# Tuning a minibinder against a bacterial four helix bundle protein

The target is a bacterial four helix bundle protein: MRRAAYSIPSNIAEGCGRDSDAEFKRFLIISQGSASELEYFTILAKDLRYLAEPDFILLKNDVNRVKRSLNNLIRKL

The starting minibinder: MEEEIVDLIRLLRRMAESFIGVFKEAKERGEPSDAKVLAGFILGALDMIKQLVGFVNDEEAREILKDVRRKYEEVANA

Computed backbone of the complex, before any changes:
């Protein structure tokens, strides 16, 4: 019987869940600003010639997907 | 909800890996000012991943953080 040490007590997670939702929403709202910084960085890297056009397009699409994901998560909270 | 958070972590991983590639190129070109700015954005992306990992109980999410951090440190310390 040497598997008991792998278990994580569930009662701790349950107590944090409701407070964690409020903290999580606040973090997601702050992270919208971080996503705008990632967008700026993507444009800067292209302007400084570190990103070829195909790589820039892929990364710009990823930034847009991050923004949408943040919005969707915020709406659900 | 946790799967959506893990999906966001996977997306941020892909972006961070791209930023690390650009950071490596800036260091190889001998552009220390560019490399410093790029490191700052990578660290920002890593912080987002770290915070998101704290809101899920997911082994893949924890591995993503470890892998991206290791990849960044390999380039930063080279």
């Amino acid at each position: 019987m040497r598997r008991a040490a792998y278990s994580i007590p569930s009662n701790i997670a349950e107590g944090c869940g409701r407070d964690s939702d409020a903290e999580f929403k606040r973090f997601l709202i702050i992270s919208q600003g971080s996503a705008s910084e990632l967008e700026y960085f993507t444009i800067l890297a292209k302007d400084l010639r570190y990103l070829a056009e195909p790589d820039f397009i892929l990364l710009k699409n990823d930034v847009n997907r991050v923004k949408r994901s943040l919005n969707n998560l915020i709406r659900k909270l | 909800m946790e799967e959506e958070i893990v999906d966001l972590i996977r997306l941020l991983r892909r972006m961070a890996e791209s930023f690390i590639g650009v950071f490596k190129e800036a260091k190889e070109r001998g552009e220390p000012s560019d490399a410093k700015v790029l490191a700052g954005f990578i660290l920002g992306a890593l912080d987002m991943i770290k915070q998101l990992v704290g809101f899920v109980n997911d082994e893949e999410a924890r591995e993503i953080l470890k892998d991206v951090r290791r990849k960044y440190e390999e380039v930063a310390n080279a």

All structures and binding outcomes here are computed predictions, with no experiment behind them.

## 1. D34→L

Q: In the binder's second helix, D34 rests against target Y50 and hydrogen-bonds to it. Does D34→L hurt predicted binding?

A: Yes, it hurts, so the starting design remains the baseline. Leucine still touches Y50 but cannot form the hydrogen bond, and some contacts shift elsewhere. Losing that polar link probably explains the decline.

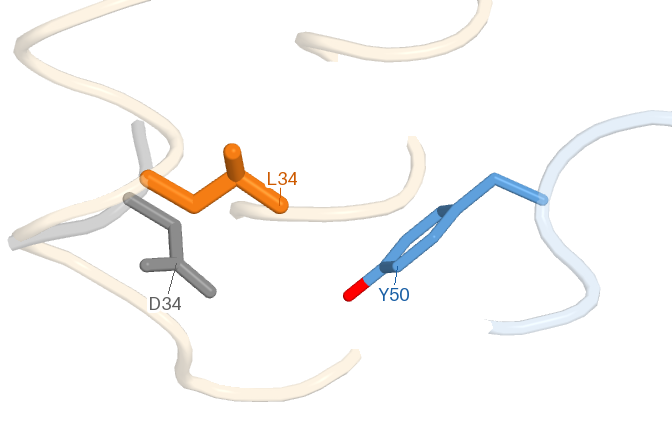
D34→L beside target Y50, with the old binder overlaid on the new pose (old side chain gray, new orange, target blue). The close-ups each come from a single predicted structure, whose polar contacts are dashed; only those that persist from model to model count as bonds in the text.

## 2. M15→V

Q: M15, in the binder's first helix, touches target L38, L59, D62 and V63. Is M15→V an upgrade over the baseline?

A: Yes, it is a predicted upgrade and becomes the baseline. Valine keeps all those partners except L38, while binder L8 gains target L70. A compact side chain may let the helix settle better against this largely hydrophobic patch.

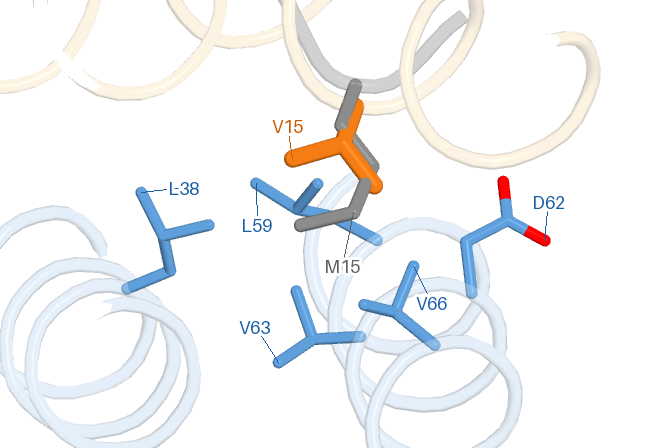
M15→V among target L38, L59, D62, V63 and V66.

## 3. M48→R

Q: Binder M48, in the second helix, lies against target S34. Is M48→R harmful or helpful to the complex?

A: Very harmful in the prediction, and the baseline stays. Arginine touches target F27 and hydrogen-bonds to S31 and S34, but binder I5, E25 and R29 each lose an interaction. Fitting a long, charged side chain here probably costs more than its hydrogen bonds repay.

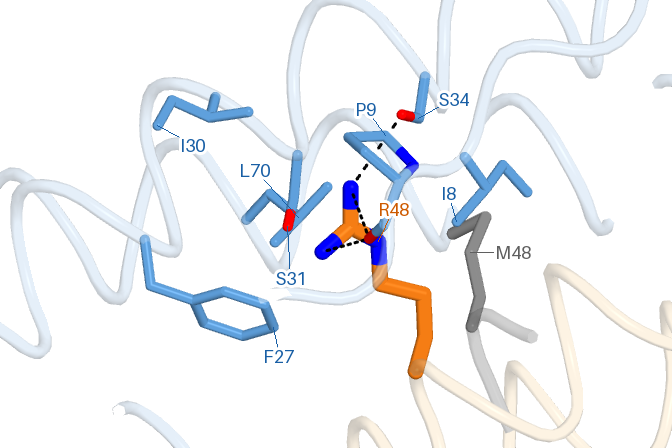
M48→R near target F27, S31 and S34.

## 4. R29→M

Q: Late in the binder's first helix, R29 touches target Y50 and hydrogen-bonds to the backbone of target L48 and R49. Which way does affinity move with R29→M?

A: Nowhere; predicted affinity stays put, and R29 remains. Methionine keeps the Y50 contact without the backbone hydrogen bonds, which suggests that those bonds add little.

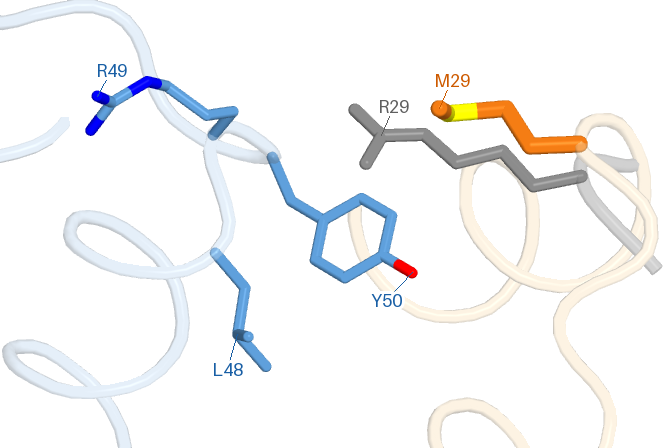
R29→M beside target L48, R49 and Y50.

## 5. V15→Y

Q: Binder V15 sits against target L59, D62 and V63. Which label fits V15→Y: beneficial, detrimental or neutral?

A: Detrimental, by a large predicted margin, so valine stays. Tyrosine touches target L38, L59 and V63 and hydrogen-bonds to T42 and the L38 backbone. Nearby, binder F19 trades target L38 for A45. The ring probably crowds the site, and extra hydrogen bonds need not compensate for poor fit.

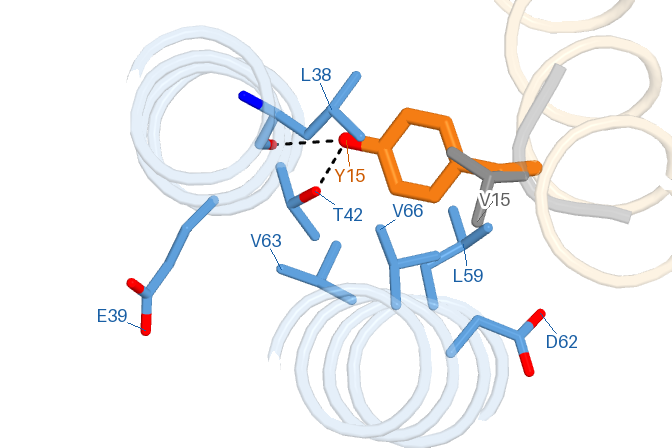
V15→Y among target L38, T42, L59, D62 and V63.

## 6. R29→K

Q: Binder R29 still bonds to the backbone of target L48 and R49 and leans on Y50. Does R29→K, which keeps the positive charge, hurt binding?

A: No, predicted binding is essentially unchanged, and the baseline holds. Lysine finds no lasting partner, while a few contacts rearrange elsewhere. As with methionine, arginine's interactions appear dispensable.

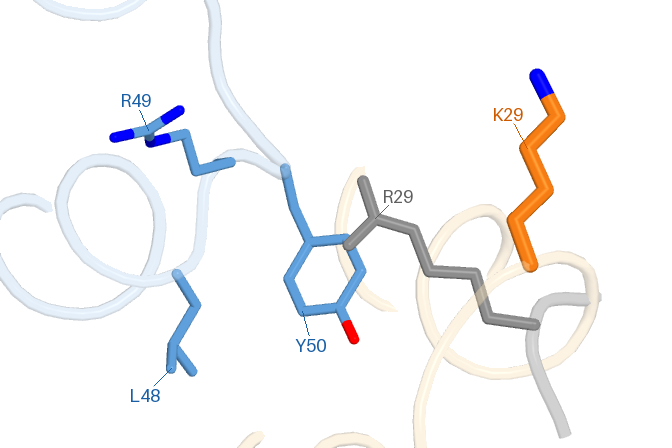
R29→K near target L48, R49 and Y50.

## 7. F19→V

Q: F19, in the binder's first helix, contacts target L38, F41 and L59. Is F19→V an upgrade over the baseline?

A: No, it is a sideways move in the prediction, so F19 stays. Valine reaches only target F41. Binder L11 gains target D62, and binder L8 loses target L70. The contacts do not explain why removing the ring costs so little.

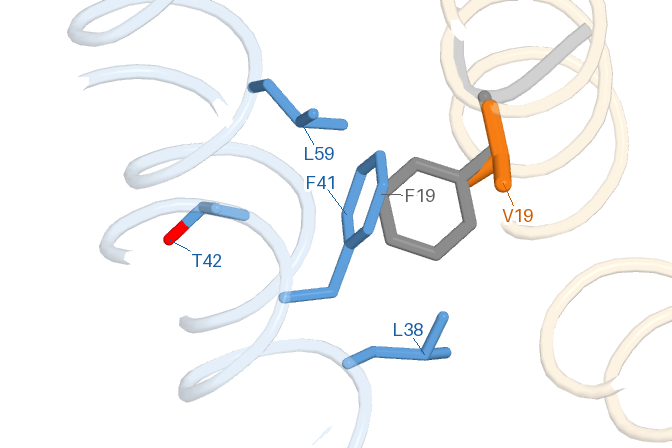
F19→V among target L38, F41, T42 and L59.

## 8. D34→E

Q: Binder D34 touches and hydrogen-bonds to target Y50. Is D34→E harmful or helpful to the complex?

A: Neither; the variant is modelled as roughly neutral and is not kept. Glutamate preserves both interactions and also reaches target L48. Set beside the leucine variant, this suggests that the hydrogen-bonding carboxylate matters more than side-chain length.

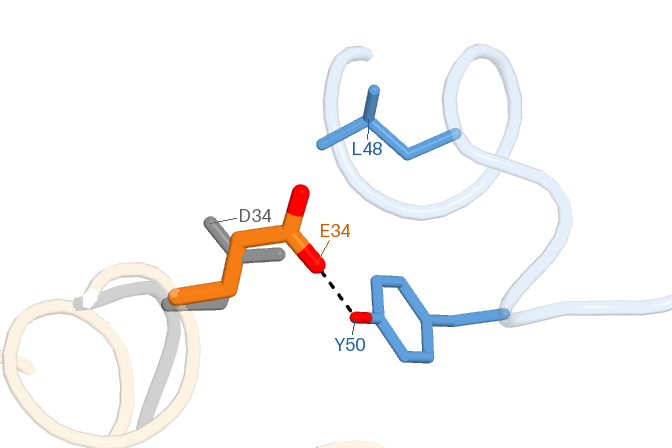
D34→E beside target L48 and Y50.

## 9. L38→F

Q: In the baseline, the binder's own L38, on its second helix, makes no consistent contact with the target. Which way does affinity move with L38→F?

A: Computed affinity holds level, and leucine remains. Phenylalanine reaches target A45 and Y50, and binder V22 also picks up A45. These additions may be too peripheral to matter.

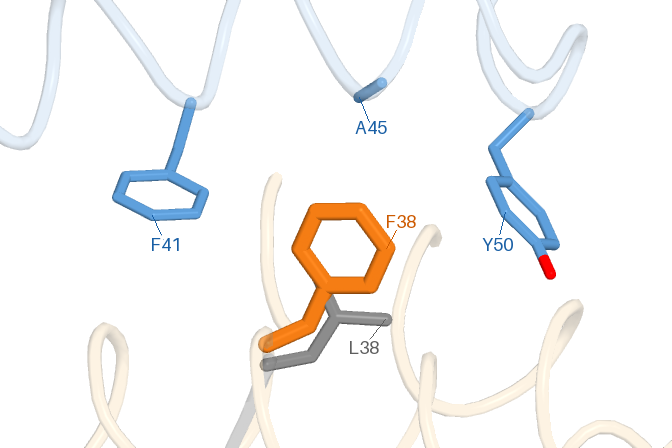
Binder L38→F near target F41, A45 and Y50.

## 10. E25→R

Q: Binder E25, in the first helix, lies alongside target Y50. Is E25→R beneficial, detrimental or neutral?

A: Neutral for predicted binding, so E25 stays. Arginine replaces that contact with a hydrogen bond to the Y50 backbone. Neither residue forms a salt bridge with the target, which may be why reversing the charge matters little.

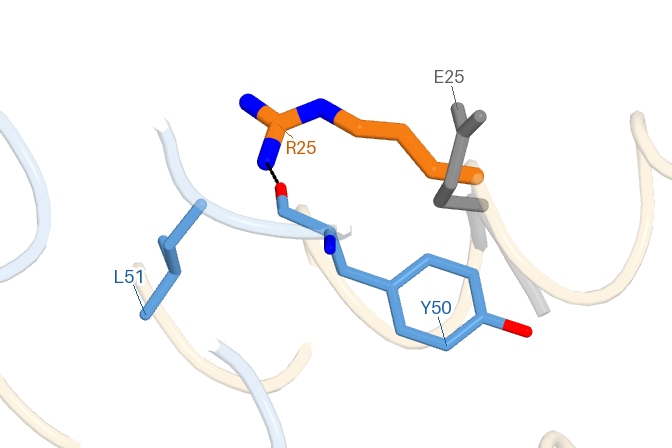
E25→R beside target Y50 and L51.

## 11. F41→V

Q: Binder F41, in the second helix, presses against target E37, L38 and F41. Does F41→V in the binder hurt binding?

A: No, it helps predicted binding, and M15→V/F41→V becomes the baseline. Valine touches only the target's F41. The contacts alone do not explain the gain, though removing a bulky ring may let the helices meet more comfortably.

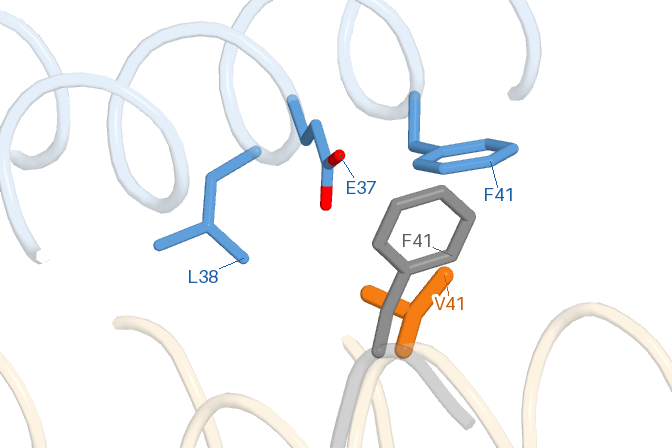
Binder F41→V opposite target E37, L38 and F41.

## 12. V15→Y

Q: In this baseline, binder V15 touches target L38, L59, D62 and V63. With valine now at binder position 41, is V15→Y an upgrade?

A: No, it is a predicted downgrade, and V15 stays. Tyrosine again hydrogen-bonds to target T42 and the L38 backbone, and binder F19 again shifts from target L38 to A45. Binder R14 and M48 lose contacts too. The site apparently still lacks room for the ring.

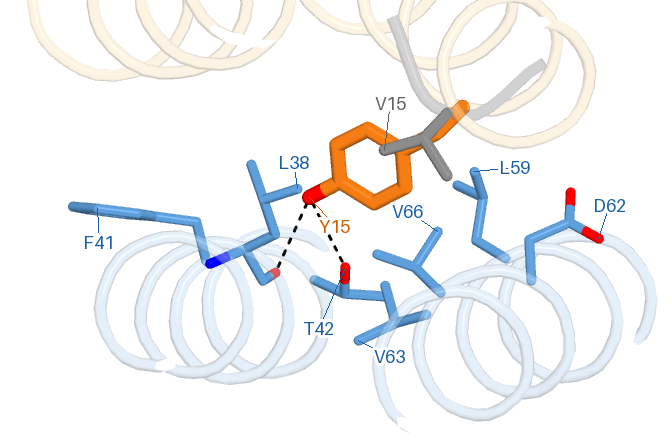
V15→Y among target L38, F41, T42, L59 and V63.

## 13. L11→Q

Q: Binder L11, in the first helix, meets target R65 and V66. Is L11→Q harmful or helpful to the complex?

A: Neither; the prediction is roughly neutral, and leucine remains. Glutamine keeps R65, loses V66 and hydrogen-bonds to target S69. The polar interaction may offset the lost hydrophobic one.

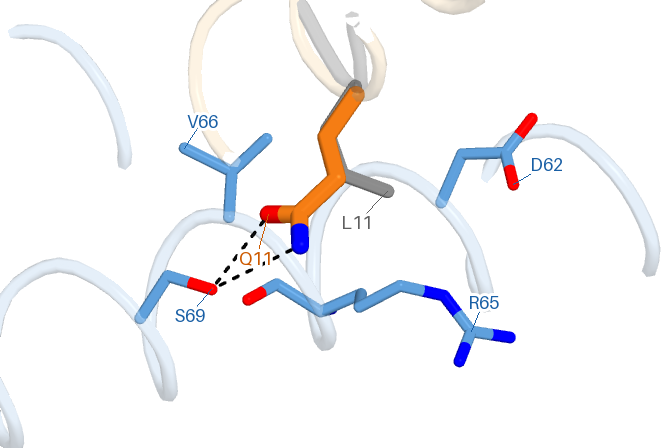
L11→Q near target D62, R65, V66 and S69.

## 14. L8→I

Q: Binder L8, in the first helix, nestles against target V66 and L70. Which way does affinity move with L8→I?

A: Expected affinity stays where it is, as does the baseline. Isoleucine touches target S69 and L73 instead, and binder M1 loses target K76. One set of contacts along this target helix seems about as useful as the other.

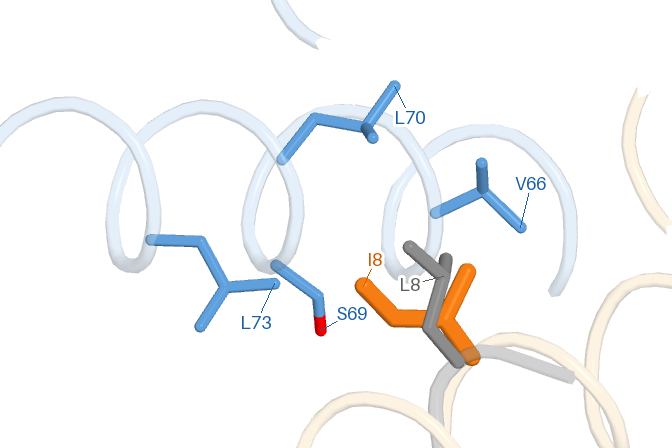
L8→I along target V66, S69, L70 and L73.

## 15. M48→L

Q: Binder M48 now touches target S31 and S34. Which label fits M48→L: beneficial, detrimental or neutral?

A: Neutral, as modelled, so methionine stays. Leucine contacts target F27 in place of the serines. Together with the arginine variant, this suggests that an uncharged, hydrophobic side chain matters more here than its exact partners.

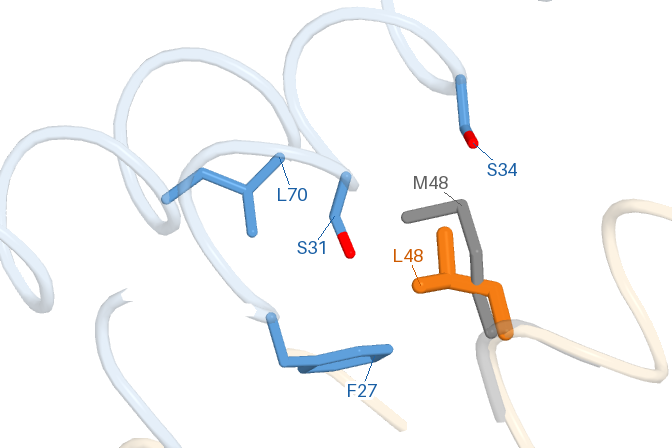
M48→L near target F27, S31, S34 and L70.

## 16. Q51→E

Q: Binder Q51, in the second helix, rests on target F27. Does Q51→E hurt binding?

A: No, computed binding is about the same, and Q51 remains. Glutamate has nearly the same shape and keeps the F27 contact. Its charge can probably stay exposed to water.

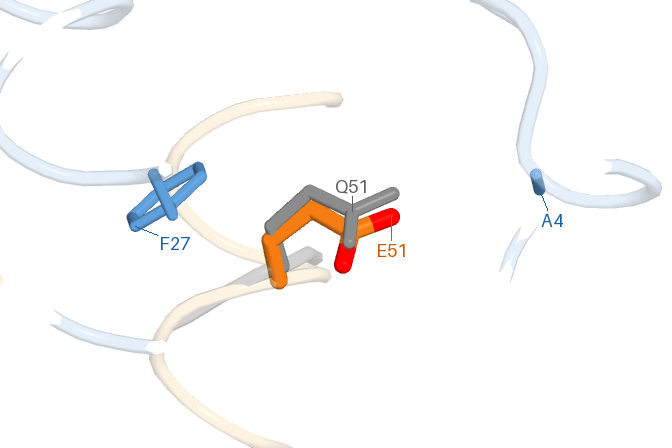
Q51→E beside target A4 and F27.

## 17. E31→L

Q: E31, in the loop between the binder's helices, only grazes target Y50. Is E31→L an upgrade over the baseline?

A: No, it is a predicted sideways move and is not kept. Leucine also just brushes Y50, so it probably buries too little surface to contribute.

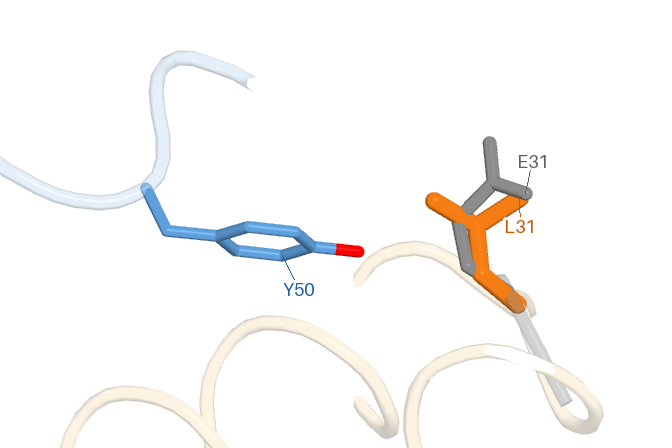
E31→L near target Y50.

## 18. F55→N

Q: Binder F55, late in the second helix, contacts target E23, F24 and F27. Is F55→N harmful or helpful to the complex?

A: Neither; predicted binding is much the same, and F55 stays. Asparagine retains only F24. The ring may lie too near the edge of the interface to be essential.

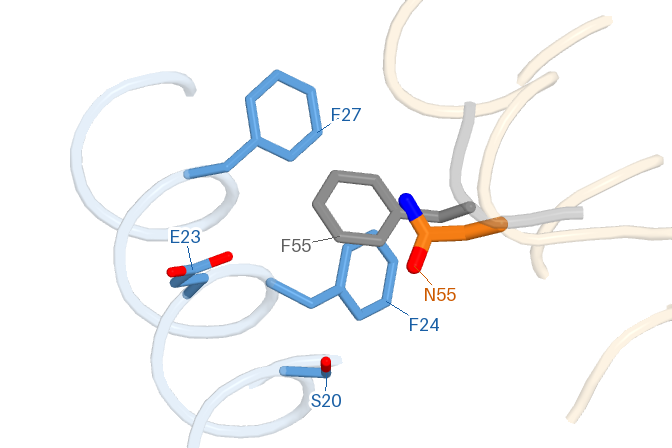
F55→N beside target S20, E23, F24 and F27.

## The resulting design

The best design carries M15→V/F41→V, and its predicted binding is far better than that of the start: MEEEIVDLIRLLRRVAESFIGVFKEAKERGEPSDAKVLAGVILGALDMIKQLVGFVNDEEAREILKDVRRKYEEVANA

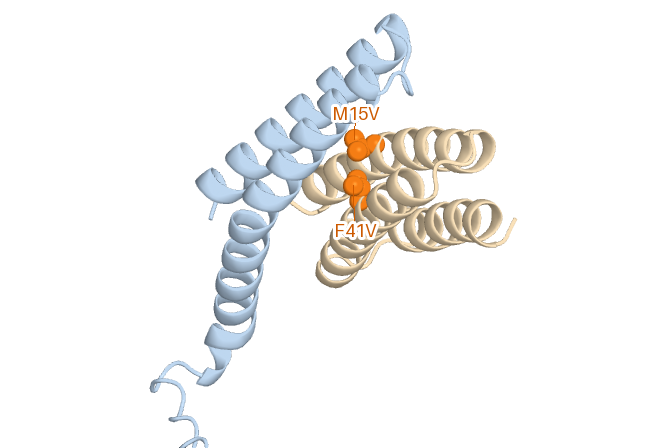
The whole complex, with the target pale blue, the binder pale orange and the side chains from M15→V/F41→V as orange spheres.

## What this target wants from a binder

The predictions favor a well-fitted hydrophobic face. In the modelled complex, binder I5, L8 and L12 cover target F24, V66, L70 and L73, while binder V15, F19 and V41 meet the patch formed by target L38, F41, L59 and V63. Salt bridges join binder E4 to target K76 and binder R14 to target D62, though no variant tests them.

The clearest preferences are at binder positions 15, 34, 41 and 48. Compact valine is favored over methionine or tyrosine at 15, and over phenylalanine at 41. Position 34 suits aspartate or glutamate, which can hydrogen-bond to target Y50. Position 48 suits a hydrophobic methionine or leucine. Binder positions 8, 11, 19, 25, 29, 31, 38, 51 and 55 tolerate the single mutations tried, without gaining from them.

The predictions argue against aromatic bulk at binder positions 15 and 41, arginine at 48 and loss of the hydrogen bond at 34. They also favor judging a mutation by its fit, since a variant can add hydrogen bonds and fare worse, or give up contacts and fare better.